Engineer: What surface does this minibinder cover on its target, the Helicobacter mRNA interferase?

Target: MIAKKYTPDLGDVVSLDFIPSEETNTSEANPQEAKDIKPKQRLAVVLSPITYNKASGLCVCVPITSQIRDYPFEVPITLKTKMMILADQIKSVDFAQRNATPITKIHISKIYQIKKLLASLLGLQFALN

Starting binder: MKFDSEEEELQAHAIILLAYDEFVENNGLISKEDIIKFLRLLAKKFPPYRKVFKKFIKKVKKQ

Folding the sequences together gives this model.
């Protein structure tokens, strides 16, 4: 089967395989246990442009959660239900390894909101240029 | 206030996103080497984040 390789683009909402950060110090912990269980899926918003993503093999993204915590870096979004983008939980992910799958695309106004929050997180020293 | 390495990585990612558009305006097609050049420029411009940007460069090279 030949499938087109998906490259995430700015504003895409993607589904990513979530790999629990289980650090097993025992090398005897074999991965042969019933690992046929599908990994949990997590939603994220891609914040890096496609040219960055295609060239680097990574995308910069922030997670989406259904939990509303009245947290200053939450940005509301409505997908099937009301959810929150966690703008300060930013990570670079190997989108091919995480099996990134496109779900939808958010409005550009949400990208501007996220960028404003990131700028405030860095303080105003970056606002000079 | 003091920041740990996780906060430095968060801030370095934010710097990437806020600076990338200006970088790309001066380039045509963006290659892997252009991304590495971009990250090196950020490491030079933002010395407190130099180690984090070197870590990102290594991740890009492994792709």

Analyst: It covers a leucine-rich helix, neighboring strands and loops, and a helical stretch bearing a tyrosine. All structures and binding effects here are computed, not measured, and may be mistaken.

Engineer: Does V24T improve binding? The binder's V24 sits in a loop, with no steady target contact.

Analyst: No, it makes predicted binding far worse, and the mutant has no reliable placement on the target. Contacts don't explain this; the valine may support the binder's own fold.

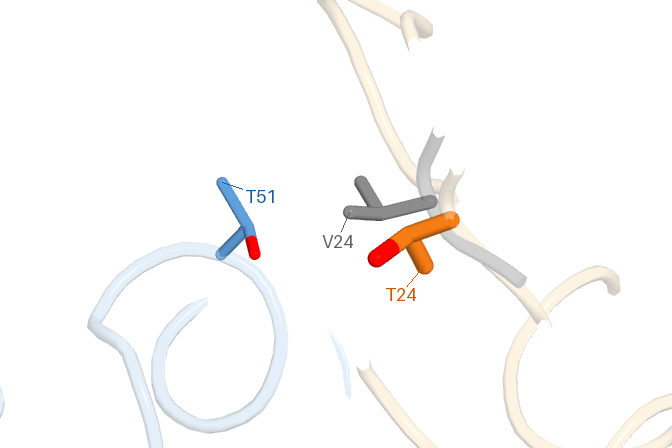
V24T is shown near target T51, with the old side chain gray, the new one orange and target residues blue. Throughout, dashed lines are the polar contacts of just the one model drawn; the description keeps to bonds found in a majority of the models.

Engineer: Is L29K, at another loop position without lasting target contact, bad news for binding?

Analyst: No, good news: predicted binding rises, and this mutant becomes the current lead. Lysine makes no steady contact either, so it may simply suit an exposed position better than leucine.

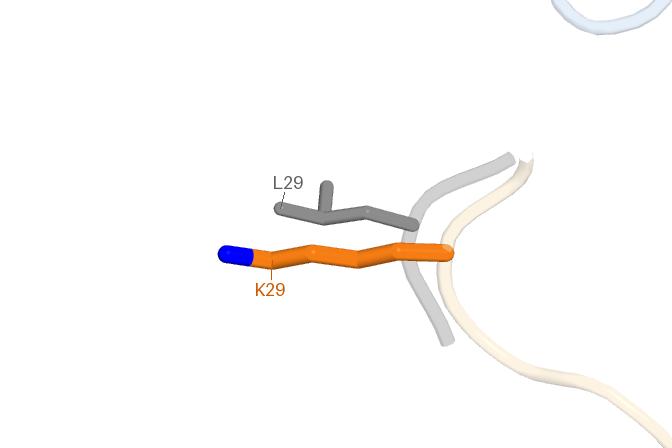
L29K is shown with no target residue close enough to draw.

Engineer: In the binder's first helix, L10 rests against target D88, I90 and L121. Does the L10R mutant bind more tightly than the current lead?

Analyst: Yes, it is predicted to, so the current lead now carries L10R/L29K. Arginine touches target Q89 and hydrogen-bonds to the D88 backbone. Binder L18 gains target L118, while binder L17 and Q63 lose target I90 and D94, respectively. The benefit plausibly comes from a long hydrogen-bond donor reaching a backbone carbonyl.

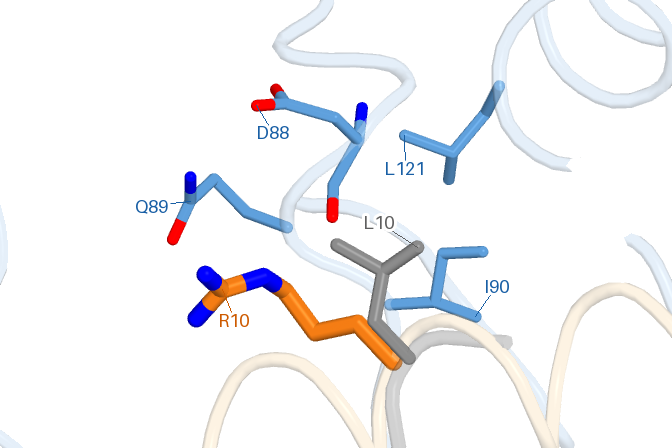
L10R is shown with target D88, Q89, I90 and L121.

Engineer: On that helix, Y20 lies against target P49 and Y52, hydrogen-bonding to T51 and the Y52 backbone. Does Y20F improve binding?

Analyst: No, modelled binding is far worse. Phenylalanine keeps the ring contacts but loses both hydrogen bonds, suggesting that the hydroxyl anchors this end of the helix.

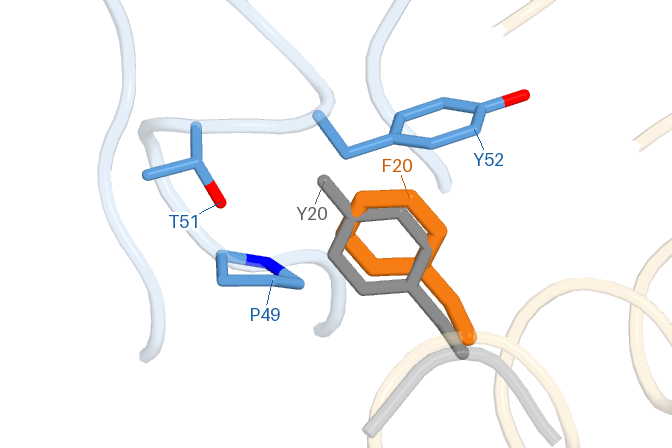
Y20F is shown with target P49, T51 and Y52.

Engineer: Real talk, is replacing that same ring and hydroxyl through Y20R bad news?

Analyst: Yes, predicted binding suffers badly, and no dependable bound arrangement emerges. Arginine can donate hydrogen bonds, but the site apparently needs tyrosine's combination of ring and precisely placed hydroxyl.

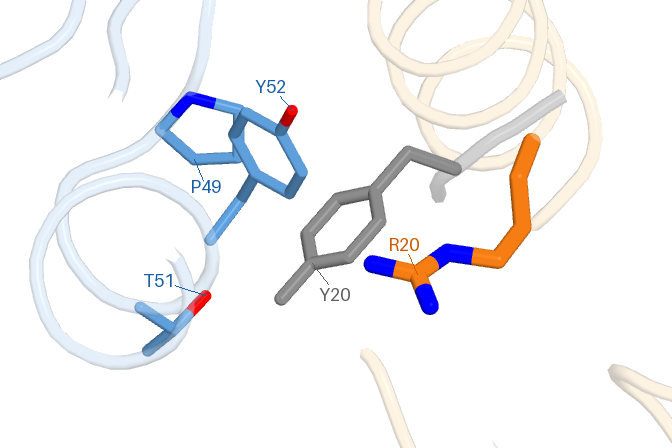
Y20R is shown with target P49, T51 and Y52.

Engineer: L18, also in the binder's first helix, touches target L118 and A119. Does L18W tighten binding?

Analyst: No, the expected hold is weaker. Tryptophan meets target L124 instead, and binder Y49 loses target F126. The large ring probably cannot fit where leucine sits.

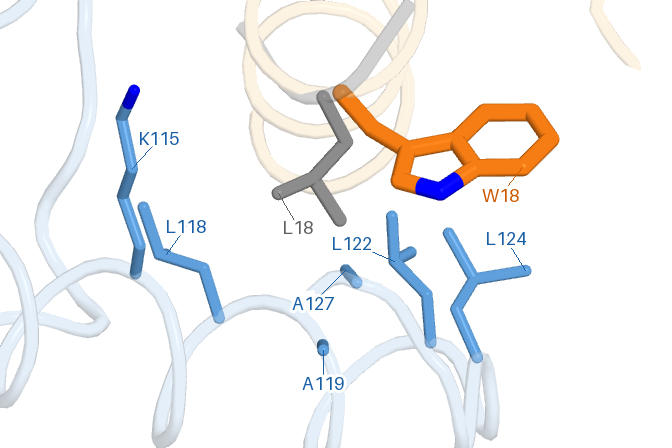
L18W is shown with target residues including L118, A119 and L124.

Engineer: The binder's loop residue Y49 leans on target F126. Does Y49F improve binding?

Analyst: No, the prediction is roughly neutral, so tyrosine stays. Phenylalanine keeps that contact, suggesting that the ring is enough here.

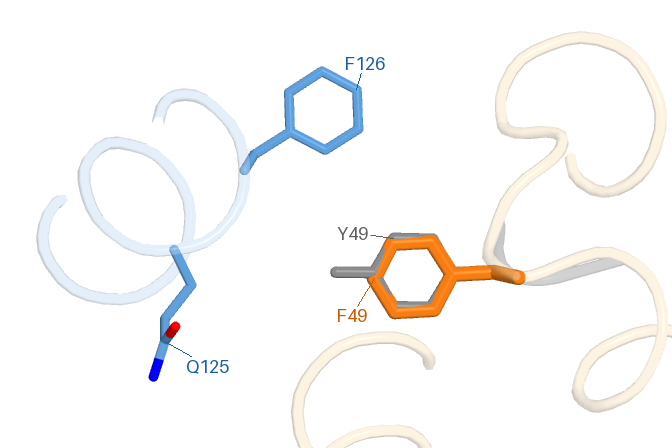
Y49F is shown with target Q125 and F126.

Engineer: Binder Q11, in the first helix, touches target L121, L122 and Q125, hydrogen-bonding to the last. Is Q11D bad news?

Analyst: No, it's neutral news for predicted binding, and the change isn't kept. The shorter aspartate retains only target L122. Either glutamine's hydrogen bond adds little, or gains elsewhere compensate, such as binder Q63 bonding to target D94.

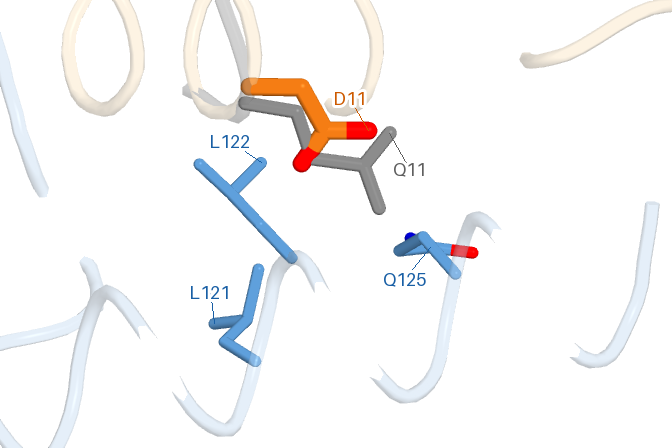
Q11D is shown with target L121, L122 and Q125.

Engineer: I16, on the same binder helix, presses against target Y52. Does the I16K mutant bind more tightly than the current lead?

Analyst: No, far less tightly by prediction, with no trustworthy docking. Lysine likely puts a charge where nonpolar packing is needed.

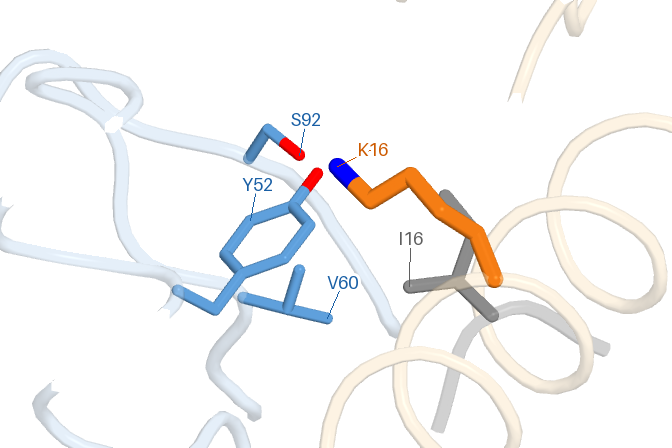
I16K is laid onto the earlier design's pose, with target Y52, V60 and S92.

Engineer: K32, in the binder's second helix, only grazes target A55. Does K32R improve binding?

Analyst: No, computed binding is about level, so lysine stays. Arginine also just brushes A55, and probably serves equally well as a flexible, positive side chain.

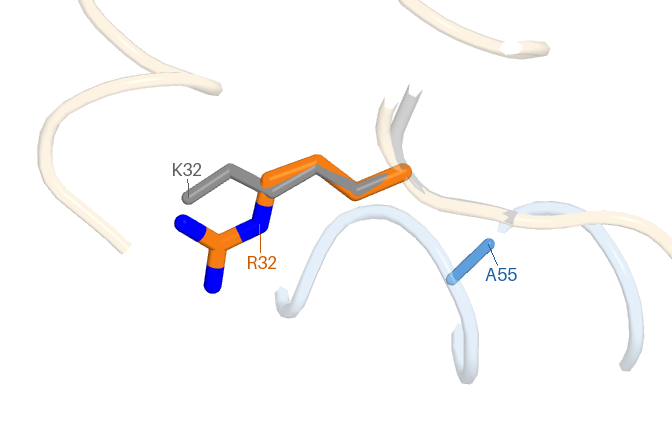
K32R is shown with target A55.

Engineer: The binder's own V60, in its third helix, contacts target S56. Is V60Y bad news?

Analyst: Yes, modelled binding suffers. Tyrosine touches target Y52, S56 and L58 and hydrogen-bonds to Y52, but binder I35 and Q63 both lose S56. Its bulk seems to dislodge its neighbors.

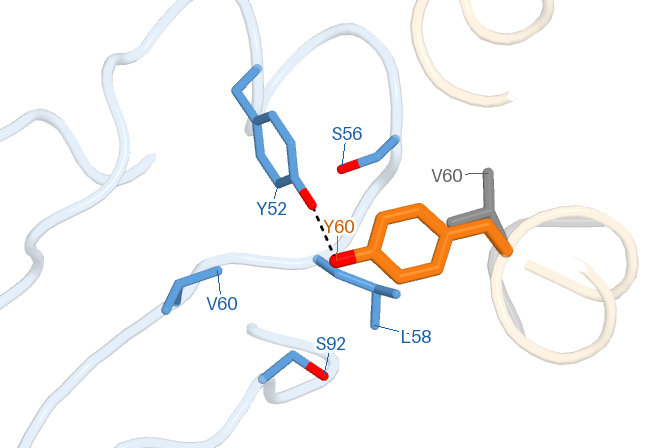
Binder V60Y is shown with target residues including Y52, S56 and L58.

Engineer: Does V60F, replacing that same valine beside target S56, give a tighter hold than the current lead?

Analyst: No, the predicted hold is much weaker. Phenylalanine reaches the same residues as tyrosine, while binder I35 loses target A55 and S56, and binder Q63 loses target G57. Both rings probably crowd the site, with tyrosine's hydrogen bond perhaps softening the cost.

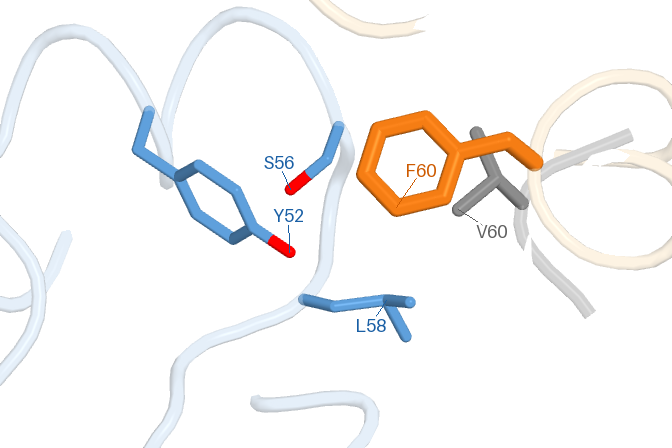
Binder V60F is shown with target Y52, S56 and L58.

Engineer: The binder's loop residue I30 touches target T51. Does I30V improve binding?

Analyst: No, it's predicted to be roughly neutral and isn't adopted. Valine keeps target T51 and adds A55, so either branched side chain seems adequate.

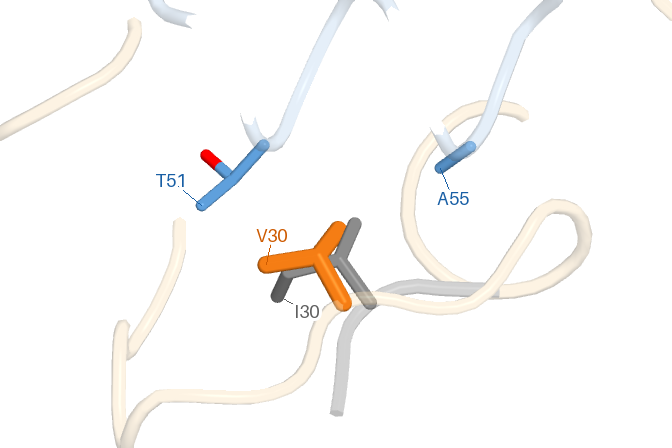
I30V is shown with target T51 and A55.

Engineer: Q63, at the binder's tail, lies along target S56, G57 and L58. Is Q63F bad news?

Analyst: Yes, expected binding drops sharply. Phenylalanine trades target L58 for A55, and binder H13 and L17 both lose target V60. A rigid ring here may shift the first helix out of place.

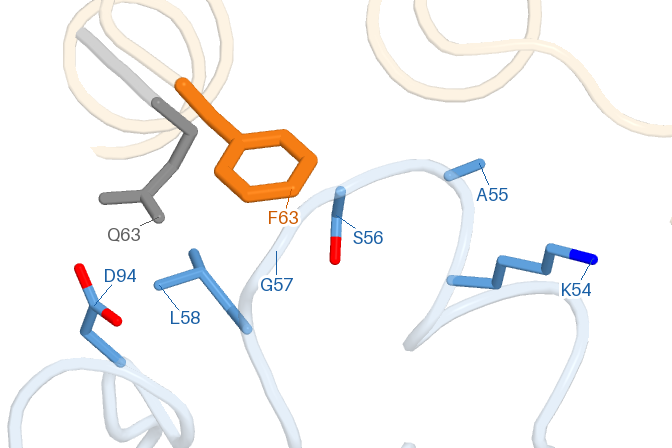
Q63F is shown with target residues including A55, S56, G57 and L58.

Engineer: Back at the lysine that skims target A55, does the K32Y mutant bind more tightly than the current lead?

Analyst: No, far less tightly as modelled. Tyrosine hardly reaches A55 either, while binder I35, Y49 and Q63 lose target S56, F126 and L58, respectively. Since arginine is tolerated, charge or flexibility here may help the binder sit properly.

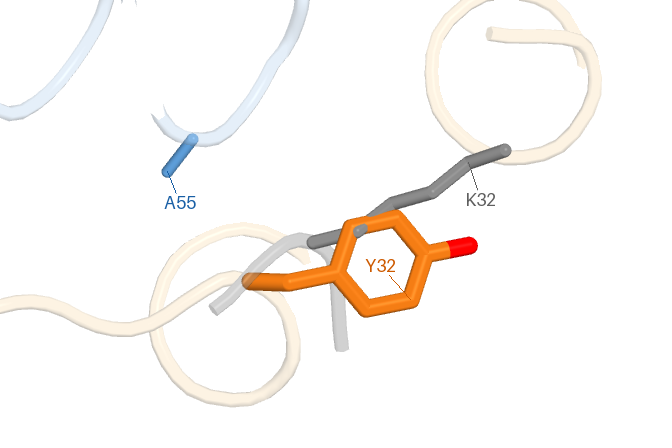
K32Y is shown with target A55.

Engineer: Does I16A, trimming the isoleucine against target Y52, improve binding?

Analyst: No, predicted binding is far worse, and no convincing complex forms. With both lysine and alanine faring poorly, the position appears to need nonpolar bulk.

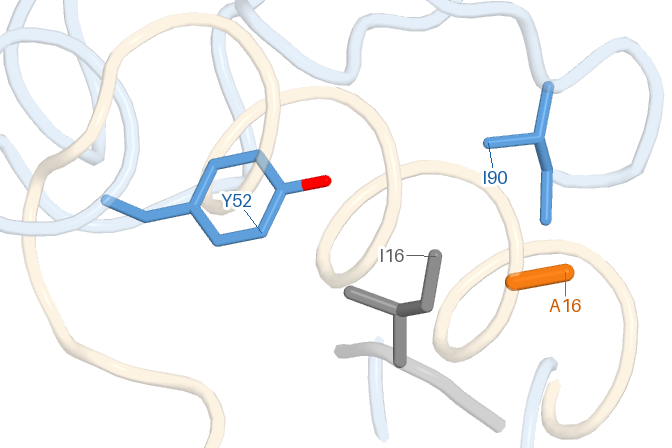
I16A is laid onto the earlier design's pose, with target Y52 and I90.

Engineer: The binder's loop residue S31 makes glancing contact with target A55. Is S31K bad news?

Analyst: No, it's neutral news in the prediction, and serine stays. Lysine's contact is just as faint, suggesting a tolerant edge position, although binder Y49 loses target F126.

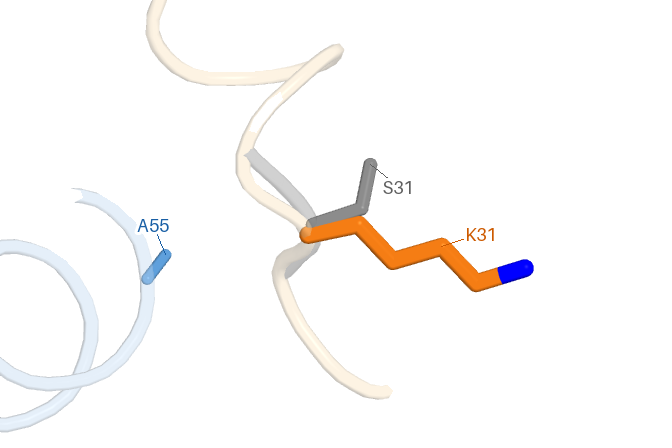
S31K is shown with target A55.

Engineer: Which design comes out best?

Analyst: The L10R/L29K mutant, which has a confidently modelled interface and is predicted to bind far better than the starting binder.

Final binder: MKFDSEEEERQAHAIILLAYDEFVENNGKISKEDIIKFLRLLAKKFPPYRKVFKKFIKKVKKQ

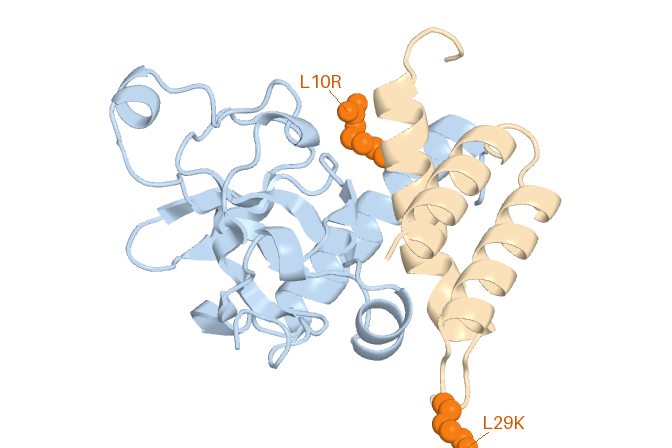
The whole final complex shows the target in pale blue and the binder in pale orange, with the L10R/L29K side chains as orange spheres.

Engineer: What does this target want from a binder?

Analyst: The predictions favor an interface built around the binder's first helix. That means arginine at 10 for the target's D88 backbone, nonpolar bulk at 16 against target Y52, and tyrosine at 20 for both packing and hydrogen bonds. Binder A14, I15, L17 and L18 cover target leucines, binder H13 hydrogen-bonds to target S92, and binder D21 forms a salt bridge with target K115. Of that group, only L18 is tested by a change.

Around that helix, the predictions favor valine at binder positions 24 and 60, lysine at 29, a flexible positive residue at 32 and glutamine at 63, with room for I35 to reach target A55 and S56. They disfavor aromatic rings at 18, 32, 60 and 63, even when those add contacts, along with threonine at 24, shrinking or charging I16, and removing the hydroxyl from Y20.